Residue replacements in a minibinder against a Variovorax ketosteroid isomerase-related protein

The target is the ketosteroid isomerase-related protein of Variovorax sp. HW608.

Target sequence: MAHTVAEQALIETAKEYLRRVDAGRGDVAELCTDDVEVYFPKFGIAKGKQALFELGSGLFTRVSEISHDQQSLLCVANGDDVVVEGLSRGKTKSGVEWVGGNTPTGRFCNVFHFREGRIDRVHIHLDPDYGGEDRDRFLWGTDRSW

Starting binder: SIEEALVELYEILAELQRNNPNDEELRELMEMFFEIRWMFMGLEQRIRRNGADDEETREMMEEIEEELEELQERMEEFMERHQ

The two are predicted to dock like this:
Amino acid sequence: MAHTVAEQALIETAKEYLRRVDAGRGDVAELCTDDVEVYFPKFGIAKGKQALFELGSGLFTRVSEISHDQQSLLCVANGDDVVVEGLSRGKTKSGVEWVGGNTPTGRFCNVFHFREGRIDRVHIHLDPDYGGEDRDRFLWGTDRSW
Amino acid sequence: SIEEALVELYEILAELQRNNPNDEELRELMEMFFEIRWMFMGLEQRIRRNGADDEETREMMEEIEEELEELQERMEEFMERHQ
């Protein structure tokens, strides 16, 4: 899929967002508007840079390590909307490791919207059961690929 | 420890916010708190990967400690103004 120069710049900003998240950088918020809307499963919808930091720091009450594989990213842009699908990996504080593509959790999809080059909405879609505590909820049998 | 200080600060800020809903200064202080907690997560991750005796790790720790001191000072000033 061919992207305009403007769309490619937004894709690069979305990728940089993930790099700053992985590094725990406070200046991740500089990529966002002051009223940025955040969605994450079980966290819900919230607005403001406070919500972004609350989400991330709250996850680290249960997660000790996380990274997003930059080489795994599928990026699709249309105007000011950018969708990034990819794989994450990490470890819970209890020692359970997840590896996107090899464990039930680890695939993610972020839907970004931009206003004047800054993120004004990021909706994060993924399975937040990083420890695998709910893996058998739906009784789909045991031979699954991830 | 930084982690213990963050737990204590959160409890104070949450109580202040419950007693002063929609206060803009408290919203700014809570934002600052969550940013510091976020940066501390990054520091912990770096220490696990690189060890504590690393120049960037020391710089990150110094920044976090400075931000914590500022947050504590601003919280104390807020409480003095609001009883």

All structures and binding outcomes here are computed predictions, and none was measured experimentally.

The first candidate changed the binder's Glu31 to Thr and Met41 to Leu, and predicted binding stayed about level. Thr31 still touched the target's Gln50 but no longer reached Lys49, while Leu41 kept the contact with the target's Phe60 and added Ser57. The two effects may have cancelled, or both may have been small. The starting design remained the running best.

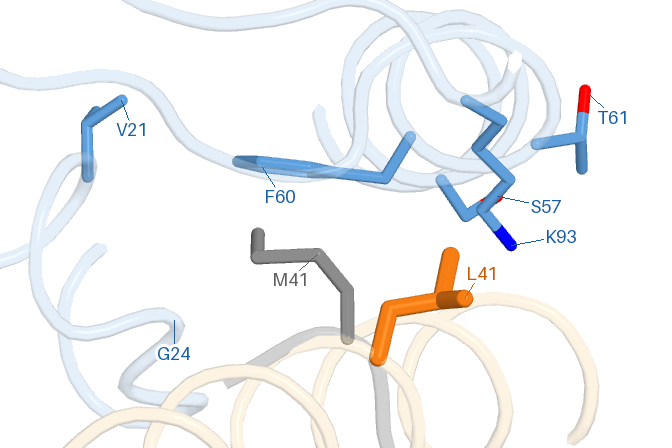
Met41 to Leu near the target's Ser57, Phe60 and Thr61, with the old side chain gray, the new one orange and target residues blue. Only one of the repeated predictions is pictured each time, with dashes for its possible hydrogen bonds; some don't hold up in repeat predictions, and the text doesn't count them.

Changing the binder's Phe34 to Tyr made no appreciable difference to the prediction. The ring still lay against the target's Phe53 and Glu54 and now also touched Gln50, but the added hydroxyl showed no hydrogen bond to the target. Phe34 was retained.

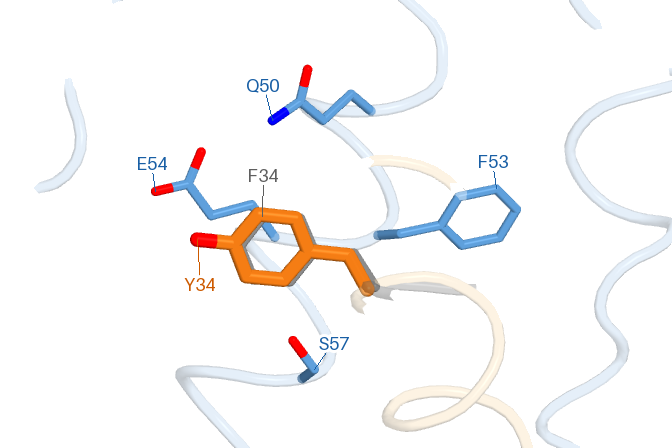
Phe34 to Tyr, with the target's Gln50, Phe53 and Glu54.

Trp38 to Phe, in the binder's second helix, gave a predicted gain and became the running best. Tryptophan had contacted the target's Val21, Gly24, Val28, Phe53 and Gly56, and hydrogen-bonded to the backbone of Gly24 and Arg25. Phenylalanine gave up those bonds and both valines, resting against Gly24, Arg25, Phe53 and Gly56. Glycines leave backbone exposed for a flat ring to lie on, and the smaller ring may simply have fitted this surface more comfortably.

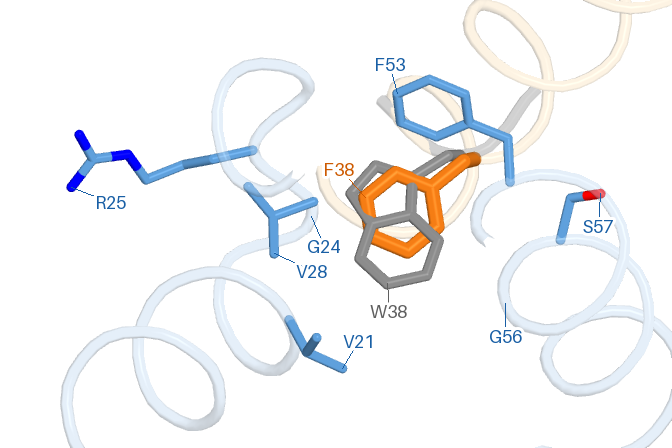
Trp38 to Phe, with the target's Val21, Gly24, Arg25, Val28, Phe53 and Gly56.

The next candidate paired Glu35 to Asn with Phe38 to Ile and ranked far worse in the prediction. The binder could not be placed reliably, so there were no new contacts to interpret. Both original residues had touched the target's Phe53, and shortening them together may have removed too much support, though neither replacement could be singled out. Both were discarded.

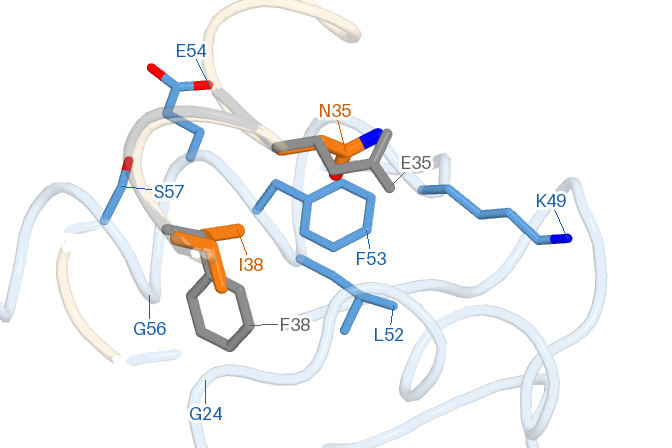
Phe38 to Ile and Glu35 to Asn, laid onto the earlier design's pose, with the target's Gly24, Phe53 and Gly56.

Phe38 to Pro brought a large predicted loss and was dropped. Again no trustworthy binding arrangement emerged. Proline removed the ring that had covered the target's Gly24 and Gly56, and, lacking a backbone amide hydrogen, probably also disturbed the binder's helix.

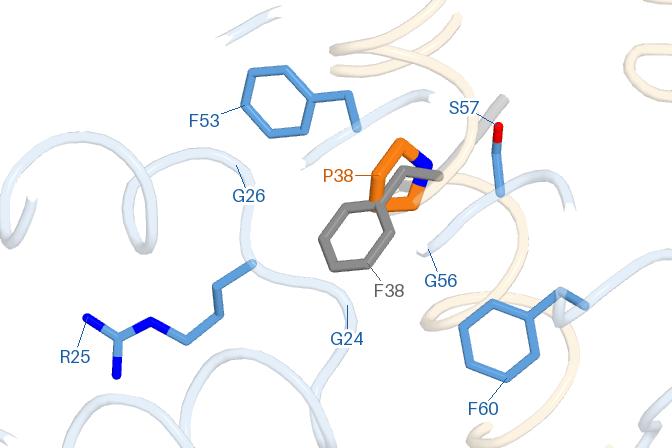
Phe38 to Pro, laid onto the earlier design's pose, with the target's Gly24, Phe53 and Gly56.

With Gln45 to Asn, farther along the same helix, the modelled interaction got stronger, making this the running best. Glutamine had hydrogen-bonded to the backbone of the target's Asp22 and Ile66 and touched Glu65. The shorter amide bonded to the backbone of Val63 instead and lay against Ser64. Meanwhile the binder's Met41 gained the target's Ser57 and Thr61, although binder residues Arg37 and Arg48 lost hydrogen bonds and Arg48 came near the target's likewise positive Lys93. The benefit may have come from the helix settling differently as a whole.

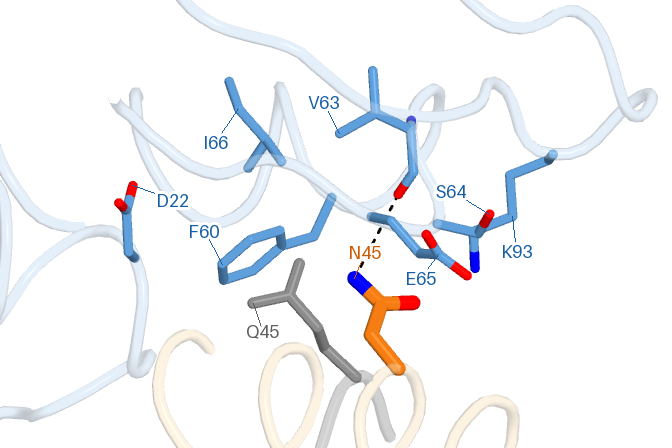
Gln45 to Asn, with the target's Asp22, Val63, Ser64, Glu65 and Ile66.

Glu35 to Met, together with Ile64 to Val in the binder's third helix, came out ahead in the prediction, and both were carried forward. Met35 touched the target's Gly26 and Phe53 just as glutamate had, and a nonpolar chain plausibly suited that aromatic neighbor better than a charged one. Binder position 64 had no lasting contact with the target before or after, but an indirect contribution could not be excluded.

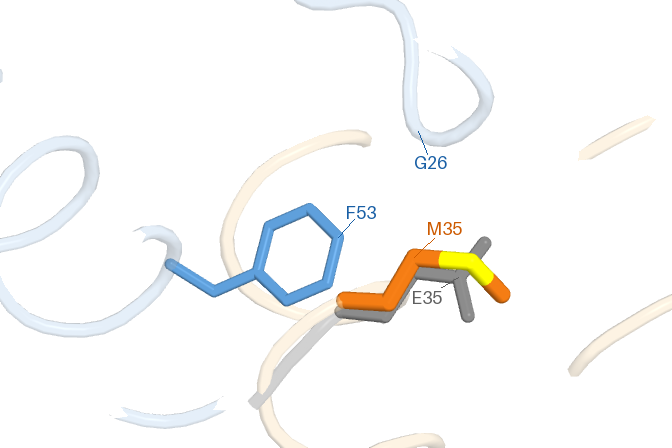
Glu35 to Met, with the target's Gly26 and Phe53.

Phe34 to Trp left predicted binding essentially unchanged and was not adopted. The larger ring added the target's Phe53 and Ser57 to the existing Gln50 and Glu54 contacts. Around Ser57, the binder's Arg37 regained a hydrogen bond, while Met41 lost contact and the backbone of Phe38 lost a hydrogen bond it had been making. The extra bulk seemed only to trade one interaction for another.

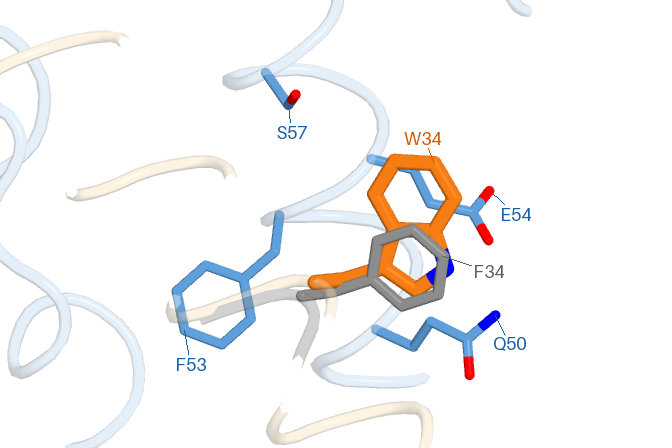
Phe34 to Trp, with the target's Gln50, Phe53, Glu54 and Ser57.

Combining Glu31 to Tyr with Met41 to Glu was predicted to weaken binding greatly, and neither was kept. Tyr31 held on to the target's Lys49 and Gln50 and added Phe53. Glu41 formed a salt bridge with the target's Lys93 and still touched Phe60, but gave up Ser57 and Thr61, and the binder's Phe38 lost its backbone bond to Ser57. Placing a carboxylate beside Phe60 may have cost more than the salt bridge returned, though the tyrosine could also have been responsible.

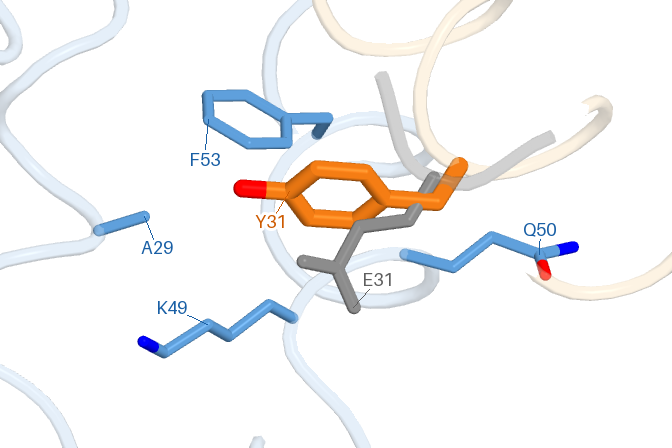
Glu31 to Tyr, with the target's Lys49, Gln50 and Phe53.

A candidate carrying Phe38 to Gln and Met41 to Leu ranked worse in the prediction and was set aside. Gln38 hydrogen-bonded to the backbone of the target's Gly24 and Arg25 but lost Phe53, while Leu41 kept Ser57 and lost Phe60 and Thr61. Polar bonds apparently did not make up for the missing nonpolar packing, wherever the main cost lay.

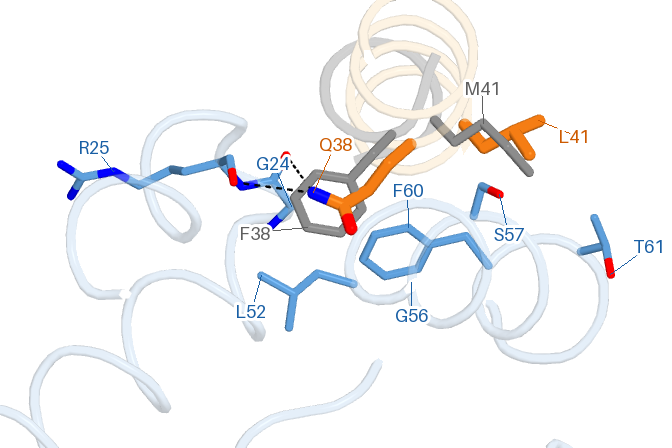
Phe38 to Gln and Met41 to Leu, with the target's Gly24, Arg25, Ser57, Phe60 and Thr61.

For Phe38 to Val the predicted loss was large, and phenylalanine stayed. Valine touched the target's Gly24, Phe53, Gly56 and Ser57 but no longer Arg25 or Phe60, which the ring had by then been reaching, and the backbone bond to Ser57 disappeared. It was probably too short to span the site, and its branching near the backbone is also unfavorable in a helix.

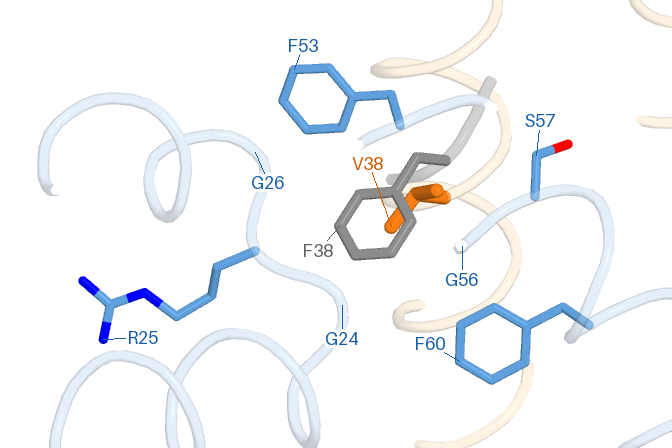
Phe38 to Val, with the target's Gly24, Arg25, Phe53, Gly56 and Phe60.

Met35 to Gln made the modelled interaction weaker and was rejected. Glutamine preserved the contacts with the target's Gly26 and Phe53 and even hydrogen-bonded to the Gly26 backbone, but the binder's Phe38 lost its bond to the target's Ser57. With the two side chains similar in length, this suggested a preference for nonpolar character at position 35.

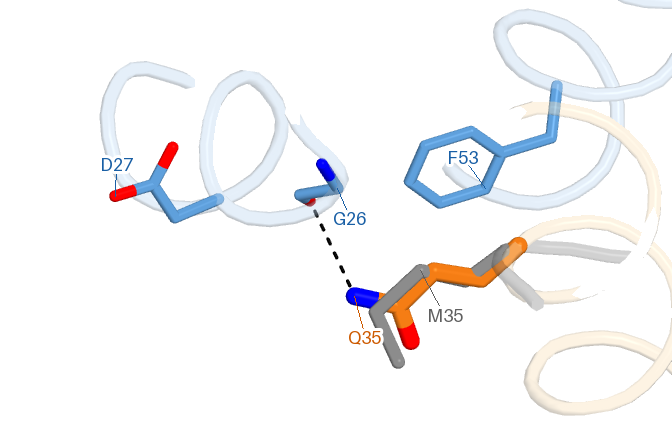
Met35 to Gln, with the target's Gly26 and Phe53.

Phe38 to Leu came out behind in the prediction, leaving the running best as it was. Leucine reached the target's Gly24, Phe53, Gly56, Ser57 and Phe60, but lost Arg25 and the backbone bond to Ser57. Being hydrophobic was apparently not enough, perhaps because a forked side chain lies less closely on this surface than a ring.

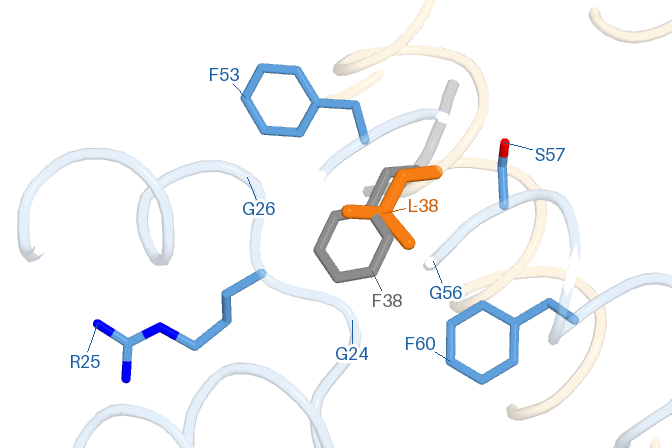
Phe38 to Leu, with the target's Gly24, Arg25, Phe53, Gly56 and Phe60.

Glu31 to Gln with Met39 to Leu ranked far worse in the prediction, and both were abandoned. Gln31 kept the contacts with the target's Lys49 and Gln50 but removed a negative charge near that lysine. Leu39 only grazed the target's Gly24 to Gly26 loop, where methionine had rested on Gly26. The binder's Met35 and Phe38 also lost contacts with this loop, and the Ser57 bond went too. Either the lost charge or the loosened hold on the loop could have contributed.

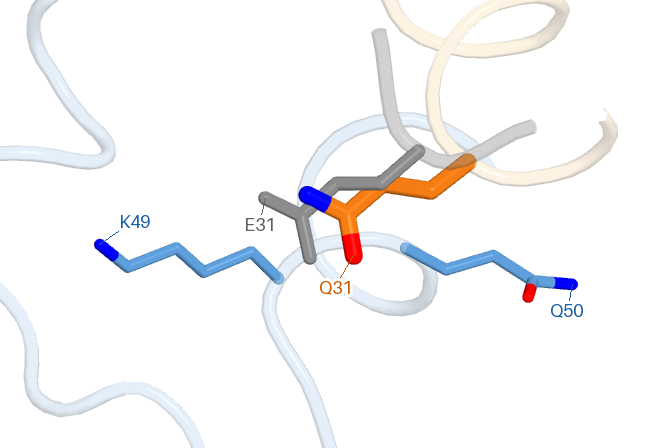
Glu31 to Gln, with the target's Lys49 and Gln50.

Phe38 to Asn was predicted to weaken binding sharply and went no further. Asparagine retained only the target's Phe53 and Gly56, losing Gly24, Arg25, Phe60 and the Ser57 bond. Short and polar, it seemed to offer neither the reach nor the surface this site needed.

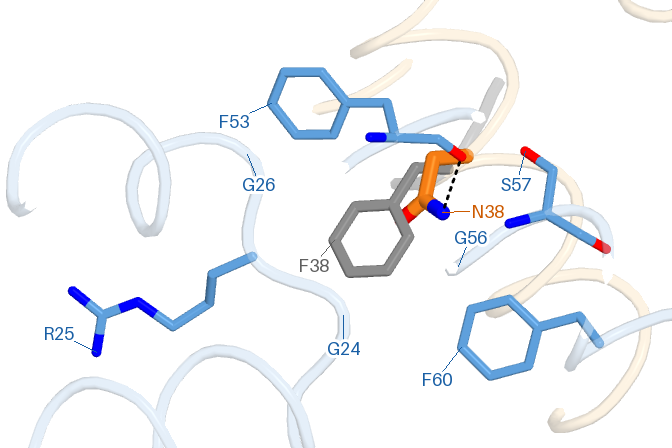
Phe38 to Asn, with the target's Gly24, Arg25, Phe53, Gly56 and Phe60.

With Phe38 to Met, the prediction was about even, so Phe38 remained. Methionine lost the target's Gly24, Arg25 and the Ser57 bond but still bridged Phe53, Gly56 and Phe60, and the binder's Asn45 gained a hydrogen bond to the Phe60 backbone. A long, flexible, nonpolar chain could apparently stand in for the ring, although the contacts alone did not explain why it did better than leucine.

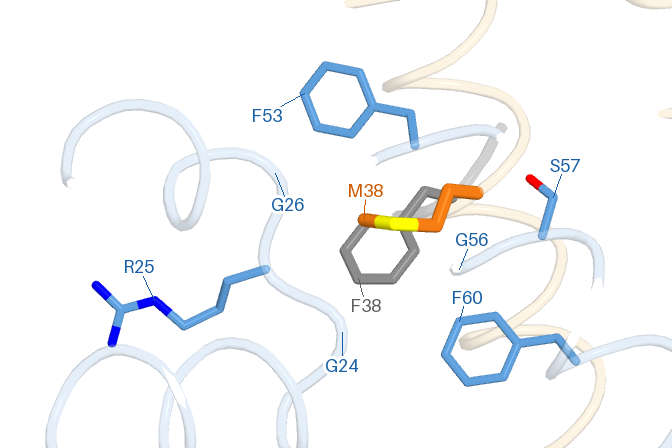
Phe38 to Met, with the target's Gly24, Phe53, Gly56 and Phe60.

Met41 to Leu combined with Gly42 to Ala produced a predicted gain and became the running best. Leu41 kept methionine's contacts with the target's Ser57, Phe60 and Thr61. Where glycine had scarcely reached Phe60, alanine sat against both it and the target's Gly24, and the binder's Asn45 added a bond to the Phe60 backbone. The methyl group plausibly filled a small gap and steadied the helix, but alanine was never tried alone, so the gain belonged to the pair.

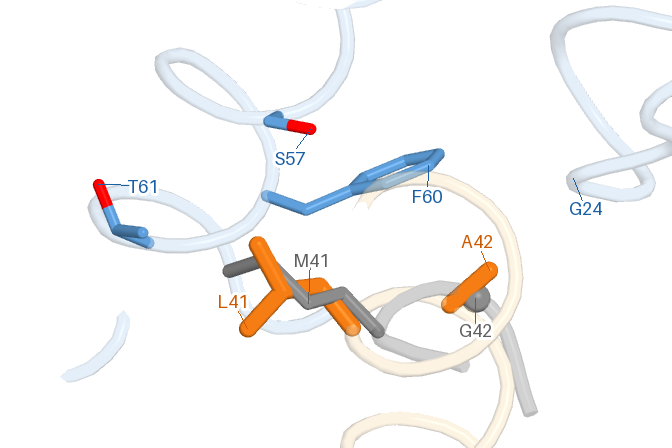
Met41 to Leu and Gly42 to Ala, with the target's Gly24, Ser57, Phe60 and Thr61.

That candidate was the best overall, ranking far better than the start with a confidently predicted interface. It carried Glu35 to Met, Trp38 to Phe, Met41 to Leu, Gly42 to Ala, Gln45 to Asn and Ile64 to Val.

Final binder: SIEEALVELYEILAELQRNNPNDEELRELMEMFFMIRFMFLALENRIRRNGADDEETREMMEEVEEELEELQERMEEFMERHQ

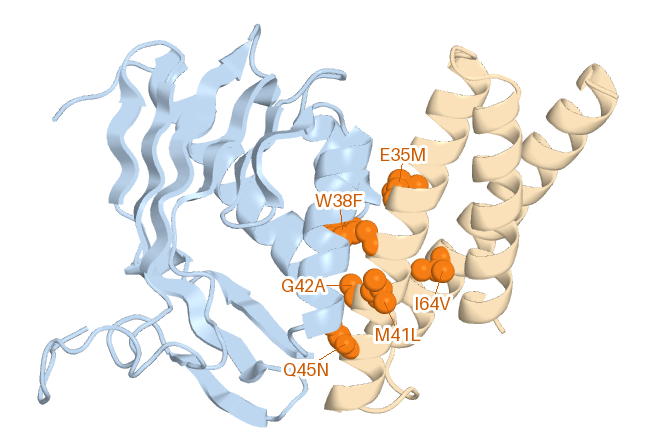
The whole final complex, with the target pale blue, the binder pale orange and side chains that differ from the start as orange spheres.

The predictions favor a binder helix that lays a nonpolar face over the target's Phe53, Gly56, Phe60 and Gly24 to Gly26 loop. At its center, binder position 38 prefers Phe, with Met a comparable substitute; Trp, Leu and especially Val, Asn and Pro fare worse. Around it, the favored binder residues are Met over Gln at 35, an aromatic at 34, where Phe suffices, and Leu41 paired with a small Ala42 against the target's Phe60.

Polar binder residues are favored at the edges: Asn45 bonds to the target's backbone at Phe60 and Val63, and Arg49, never varied, forms a salt bridge with the target's Glu65. The binder's Glu31 and Met39 are safest retained and a charge at 41 avoided, though that evidence comes only from paired replacements. Above all, the predictions discourage trading nonpolar packing at the center for an extra hydrogen bond or salt bridge.